The target was an SRPBCC family protein from Pseudomonadota.

Target sequence: MLDPIKKTIDVPCSAEDAFETFVNRVTHWWPRDKNSVSAMNGEVAKSVVIEPRLNGEVYEIGHDDTKHLWGSVTTYDPGKRLVLDWHIGLPADNASVVEVLFDQQSESTTTVTLIHSRWEVFGDKAADMRNGYNQGWVGVFEEAYRRACQA

Starting minibinder sequence: MEVLKEKTITAKDYDFILSVERDDDGERVAVIRVREKGSDEEYLELIIKPADRGFLSLNYLSDEEMKEFLDNFEKHVRKHADHVVEKIRALNAQ

Computed backbone of the complex, before any changes:
């Protein structure tokens, strides 16, 4: 069993605002030109959506308006915790787990932690997939999301 | 760059070469090359690095999976040939 990826950042906003940015503004900060199904074909996704509710879908809309499902919301606790089944580029039965925790430190500072687990769904490729995601979350979470929280 | 697997197709008015290649850093990239059908001009090219940092990486595909990737890439190019060419031409004009 491979250990979860765990990435932690501090952002200069309340937990409510950090959560709002992660979920409802995802289309504005997600690297749609690199970290999308559309990008595998050299296209840019028009939008990314996290539906803000339990059992909500997570998806992109491609340049041709095709919907590409990435996962679903398995926990929706605004300002505190978001958990997703995550299978971008894969069938839904190959889902790993992405958990995002929001821990307010002061009126204007929140610690946000991303945990990516359940690598066993990838079988023999689990170590390679984990290694790739460990690098990919730097650009997506530690850089793009953090930058969005500073706007 | 080193070609690992490639596929040549003709779609609409164009000849395409679709490939998976390894760049100087050892990372795998997708490449699309295009020219007018039957032309002997040099190809215009687009290098695609959609997941160079993990999410949709090509680096760990088996030979069979690379073939499947290129087959799917071919389907996209055939469906959107004029759009793909317009984009490549626009990028090369910048």
């Amino acid at each position: 069993m491979l250990d979860p990826i765990k990435k932690t950042i501090d952002v200069p906003c309340s937990a409510e605002d950090a959560f709002e940015t992660f979920v409802n503004r995802v289309t504005h900060w997600w690297p749609r030109d690199k970290n999308s199904v559309s990008a595998m074909n050299g296209e840019v996704a028009k939008s990314v959506v996290i539906e803000p509710r339990l059992n909500g879908e997570v998806y992109e809309i491609g340049h041709d308006d095709t919907k590409h499902l990435w996962g679903s919301v398995t926990t929706y606790d605004p300002g505190k915790r978001l958990v997703l089944d995550w299978h971008i580029g894969l069938p839904a039965d190959n889902a790993s787990v992405v958990e995002v925790l929001f821990d307010q430190q002061s009126e204007s500072t929140t610690t946000v932690t991303l945990i990516h687990s359940r690598w066993e769904v990838f079988g023999d490729k689990a170590a390679d997939m984990r290694n790739g995601y460990n690098q990919g979350w730097v650009g997506v979470f530690e850089e793009a999301y953090r930058r969005a929280c500073q706007a | 760059m080193e070609v690992l697997k490639e596929k040549t197709i003709t779609a609409k008015d164009y000849d395409f070469i679709l490939s998976v290649e390894r760049d100087d850093d050892g990372e795998r990239v997708a490449v699309i090359r295009v020219r007018e059908k039957g032309s002997d001009e040099e190809y215009l090219e687009l290098i695609i690095k959609p997941a160079d940092r993990g999410f949709l990486s090509l680096n760990y595909l088996s030979d069979e999976e690379m073939k499947e990737f290129l087959d799917n890439f071919e389907k996209h190019v055939r469906k959107h040939a004029d759009h793909v060419v317009e984009k490549i031409r626009a990028l090369n004009a910048q």

Every structure and binding outcome here was computed, and none was checked by experiment.

## Round 1: E65G

We begin in the binder's first helix, where E65 formed a salt bridge with target K125. The swap was E65G: predicted binding deteriorated against the starting design, our reference. Glycine made no steady contact with the target. The lost charge pair was the likely cost, and glycine may also have loosened the helix. The swap was dropped.

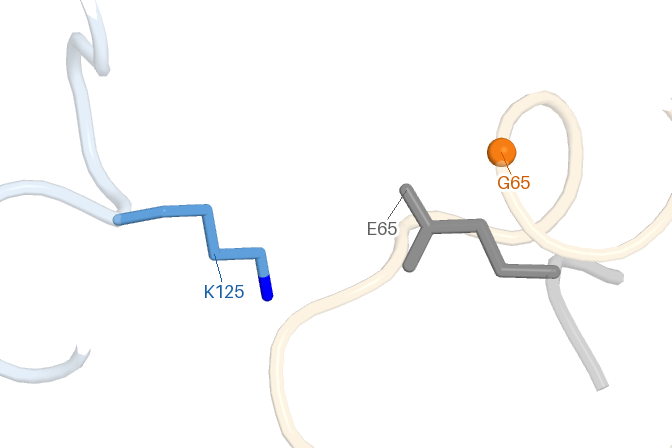
E65G beside target K125, with the old side chain gray, the new one orange and the target blue. The close-ups each come from a single predicted structure, whose polar contacts are dashed; only those that persist from model to model count as bonds in the text.

## Round 2: E65D

Next came E65D, a shorter acid in place of that same partner of target K125. With this swap, predicted binding came out weaker than for the reference. Notice that aspartate still formed the salt bridge. Charge alone was apparently not enough, and glutamate's extra reach may have given a better geometry. E65 stayed.

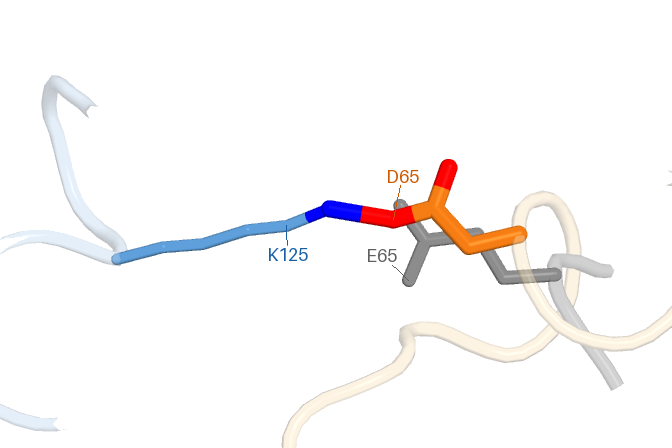
The E65D swap, shown with target K125.

## Round 3: P50V

Now to a binder loop, where P50 rested against target M40. The P50V change left predicted affinity about where it was. Valine also packed on M40, although binder L58 lost its contact with that residue. One small nonpolar side chain seemed able to stand in for another here, and the reference was unchanged.

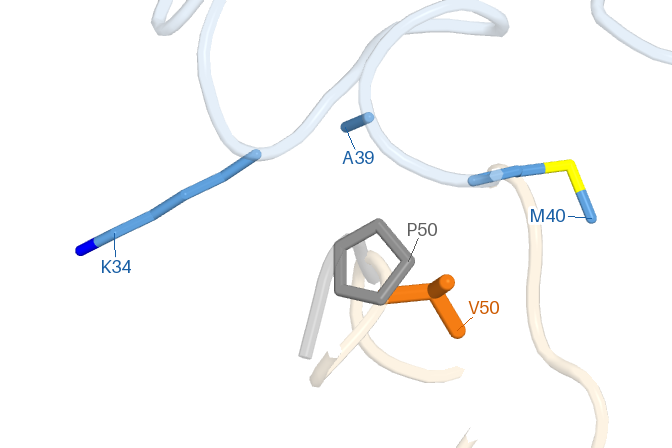
P50V with target K34, A39 and M40.

## Round 4: F69I and K87R

This round made two swaps in the binder's first helix, F69I and K87R. F69 had packed against target M40, while K87 had a hydrogen bond to the backbone of target G42 and a salt bridge with target E43. In this variant, predicted recognition of the target was poorer.

Isoleucine had no steady target contact. Arginine kept the backbone bond but lay against E43 without the salt bridge. New packing elsewhere, binder I48 on target M40 and binder Y60 on target K125 and M129, apparently did not compensate. Either swap could have been responsible, and neither was kept.

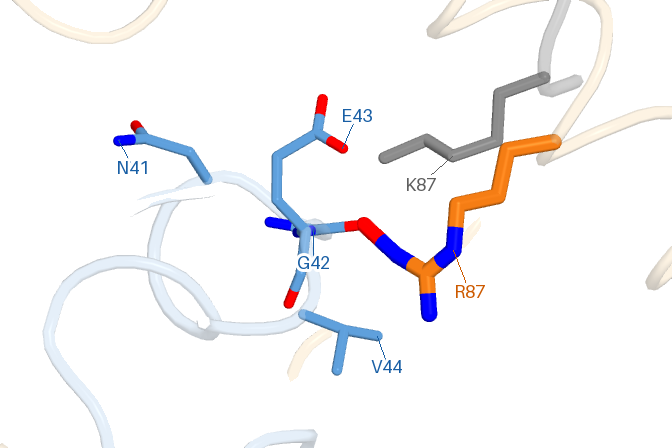
K87R with target N41, G42, E43 and V44.

## Round 5: A30P

What about a position with no steady target contact? Binder A30, in the third strand, was one. The swap was A30P: predicted binding improved over the reference. Proline reached target M40, and binder L56 picked up target V37. Proline often disrupts strands, but here it may have extended the nonpolar surface around M40 or subtly adjusted the fit. This design became the reference.

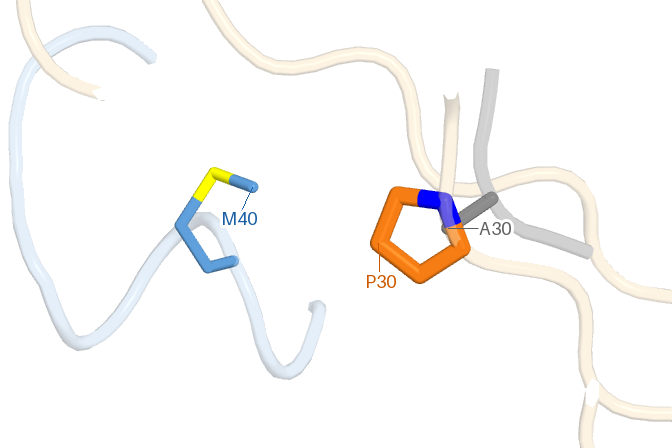
A30P next to target M40.

## Round 6: I48S and E65R

Here I48S came together with E65R. Binder I48, in the fourth strand, had lain against target N41 and G42, and E65 had paired with target K125. With both swaps, predicted binding came out far weaker than for the reference.

The binder could not be placed reliably on the target, so there were no new contacts to read. Serine plausibly removed useful packing, and arginine may have repelled K125, but we cannot divide the effect between them. Both were discarded.

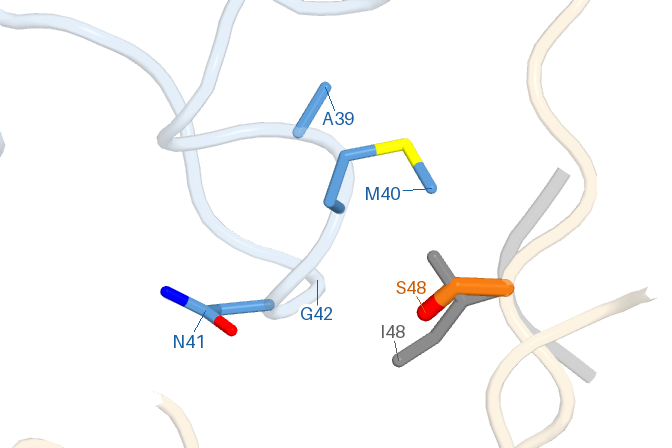
I48S with target A39, M40, N41 and G42.

## Round 7: P50N

Back to binder P50, the loop residue touching target M40. The P50N change did not appreciably alter predicted affinity. Yet the contacts shifted. Asparagine formed hydrogen bonds with target D33, including its backbone, and packed against target K34. Binder A51 moved from K34 to M40, and binder D52 gained a backbone-to-backbone hydrogen bond with K34. It looked like an even trade between two arrangements, and the reference kept its proline.

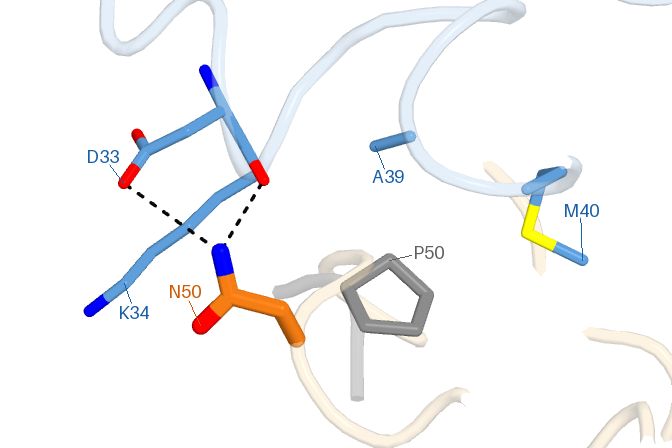
P50N among target D33, K34, A39 and M40.

## Round 8: L56Y

Binder L56, also in a loop, nestled against target S36, V37, M40 and I88. In the L56Y variant, modelled recognition of the target was poorer. Tyrosine kept all those neighbours, added target G89 and hydrogen-bonded to the backbone of V37, while binder F55 gained target N35. So the contacts did not explain the decline. Perhaps the larger ring crowded the site, or its hydroxyl was costly to bury. Leucine stayed.

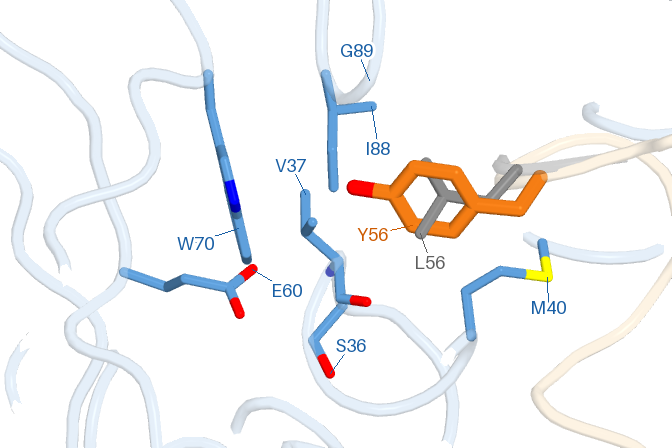
L56Y with target S36, V37, M40, E60, W70, I88 and G89.

## Round 9: F69L

This round changed only binder F69, whose ring lay against target M40. The swap was F69L: predicted binding deteriorated sharply against the reference. Leucine made no lasting target contact, and binder L56 lost target V37. As with isoleucine earlier, a smaller hydrophobic side chain seemed unable to span the gap to M40. The swap was not kept.

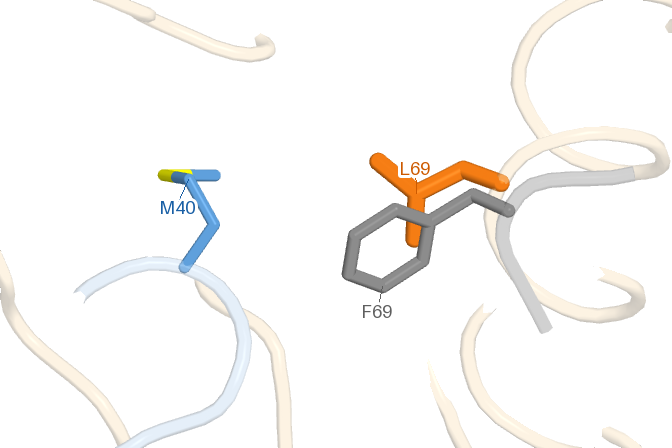
F69L alongside target M40.

## Round 10: E65N

We return to the salt bridge between binder E65 and target K125, this time with a neutral amide. With E65N, predicted binding came out far weaker than for the reference. Asparagine held no steady contact, and hydrogen bonds vanished elsewhere, including the backbone bond between binder Y60 and K125 and the bond from binder H76 to target E43. Losing the charge pair may have unsettled the wider interface. Glutamate remained.

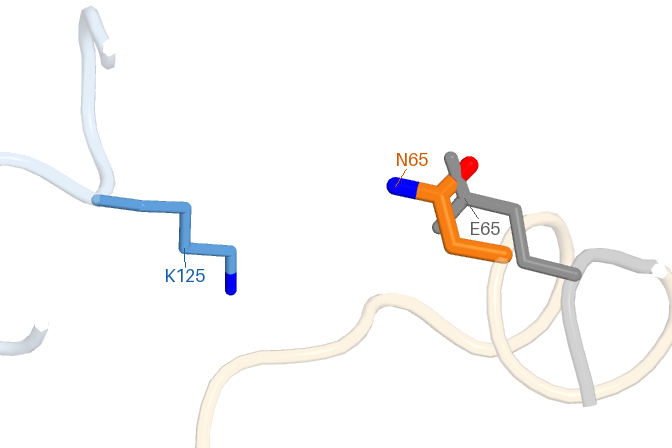
E65N, drawn with target K125.

## Round 11: F69M

Binder F69, the aromatic neighbour of target M40, was next exchanged for methionine. The F69M change greatly decreased predicted affinity. The new side chain only grazed M40, binder A51 lost target K34, and binder L56 again lost target V37. A flexible chain was probably no substitute for a broad, rigid ring, a reading that also fitted the isoleucine and leucine variants. The reference stood.

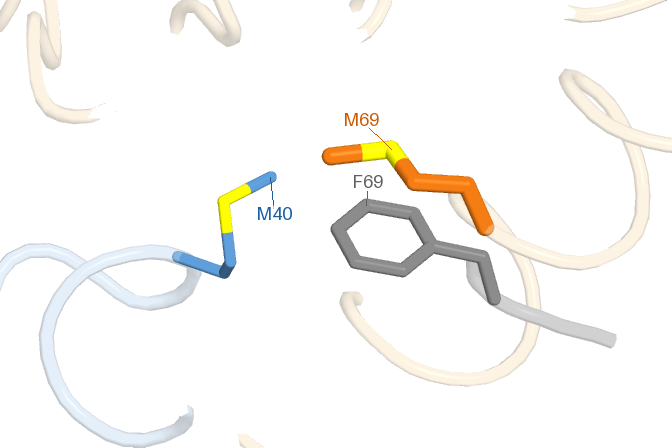
The F69M swap near target M40.

## Round 12: G54M

Binder G54 sat in a loop, just brushing target M129, G132 and Y133. In the G54M variant, predicted recognition of the target was much poorer. Methionine packed against target N35, Y133 and G136. But its binder neighbour F55 lost target G136 and V140 while gaining I88, and binder Y60 lost its backbone hydrogen bond with target K125. The added side chain probably competed with F55 for space. Glycine was retained.

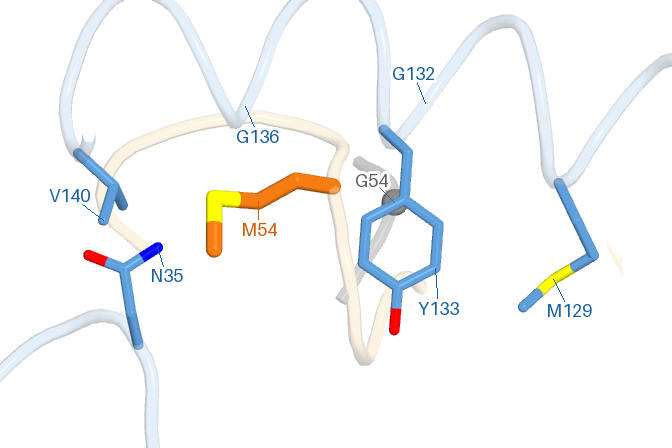
G54M with target N35, M129, G132, Y133, G136 and V140.

## Round 13: F55W

That brings us to binder F55 itself, which sat among target W30, W86, Y133, G136, W137 and V140, a largely aromatic pocket. The swap was F55W: computed binding deteriorated relative to the reference. Tryptophan touched the very same residues, so the contacts offered no explanation. The pocket may simply have suited the smaller ring, and phenylalanine stayed.

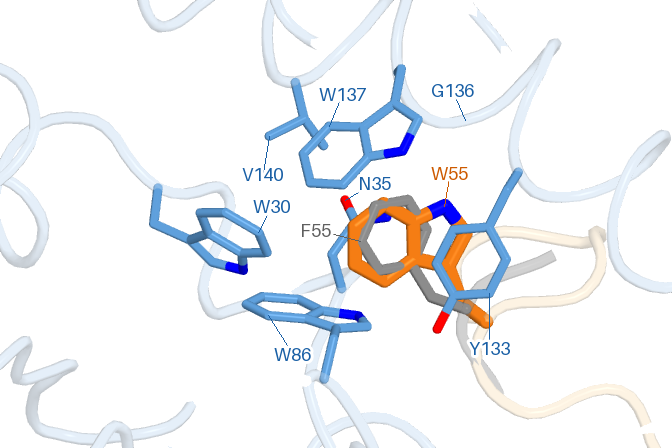
F55W among target W30, N35, W86, Y133, G136, W137 and V140.

## Round 14: H80N

Farther along the binder's first helix, H80 leaned on target H63. With H80N, predicted binding came out stronger than for the reference. Asparagine hydrogen-bonded to target H63 and D64 and packed against D64. Binder K79 also gained packing on D64 and a hydrogen bond to target T66, though binder H76 lost its bond to target E43. The compact amide, both a donor and an acceptor, probably matched this polar patch better. This design, carrying A30P and H80N, became the reference.

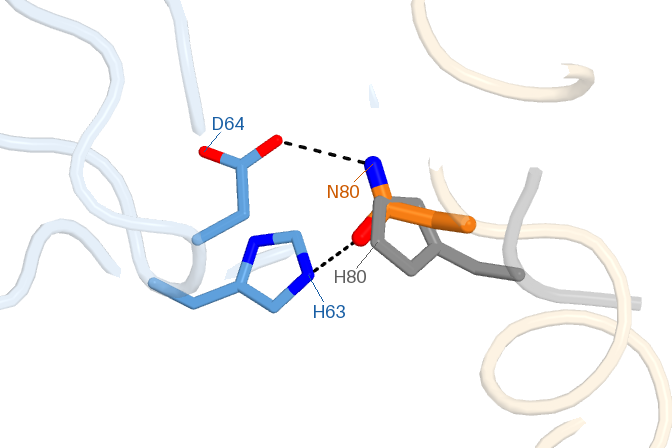
H80N with target H63 and D64.

## Round 15: P50N and F73M

P50N returned, now with F73M. Binder P50 had touched target M40, and binder F73, in the first helix, had packed against target N41. Together, the changes increased predicted affinity, and both were kept.

N50 hydrogen-bonded to the backbone of target D33 and lay against target K34, while M73 only skimmed M40 and N41. Binder A51 left K34 for target A39 and M40, binder D52 gained a backbone-to-backbone bond with K34, and binder P30 lost M40. Methionine may have let the rearranged loop settle better. But F73M was never tried alone, and P50N had been neutral on an earlier reference, so neither can take sole credit.

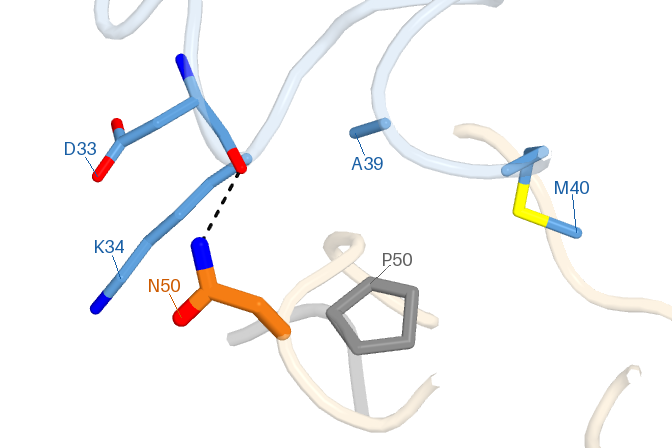
P50N in the double swap, with target D33, K34, A39 and M40.

## What this target wants from a binder

The best design came from round 15 and carried A30P, P50N, F73M and H80N. Its predicted binding was far better than that of the starting design, and its interface was modelled with confidence.

Final sequence: MEVLKEKTITAKDYDFILSVERDDDGERVPVIRVREKGSDEEYLELIIKNADRGFLSLNYLSDEEMKEFLDNMEKHVRKNADHVVEKIRALNAQ

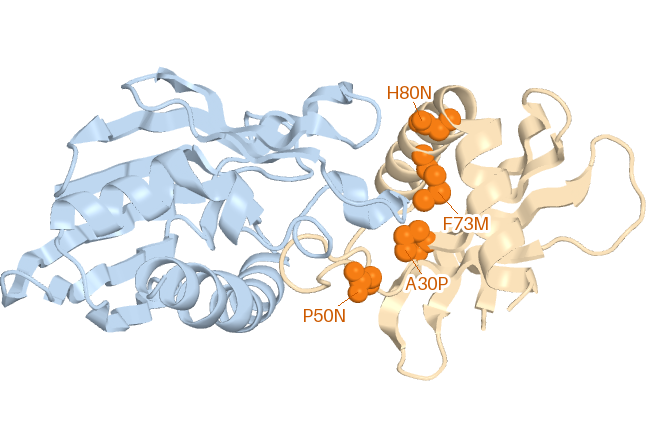
The whole final complex, with the target pale blue, the binder pale orange and side chains that differ from the start as orange spheres.

So what should you take away? At the target's aromatic pocket, the predictions favored phenylalanine at binder position 55, with glycine at 54 apparently leaving it room. Around target M40, they favored a nonpolar cluster of binder I48, A51, L56, L58 and F69, with leucine preferred to tyrosine at 56 and the ring preferred to every replacement tried at 69. Proline at binder position 30 helped when introduced, although its direct contact did not last.

Among the polar contacts, they favored glutamate at binder position 65 for target K125, seemingly for both charge and length, and asparagine at 80 for target H63 and D64. Binder H76, H83 and K87 gathered around target E43, though none was tested alone. Binder position 50 was tolerant, and asparagine there was favored when paired with methionine at 73.

What the predictions advised against was adding bulk at binder positions 54 to 56, giving up the ring at 69, or shortening or removing the acid at 65. And remember L56Y and G54M: a side chain could touch more of this target and still be predicted to bind it less well.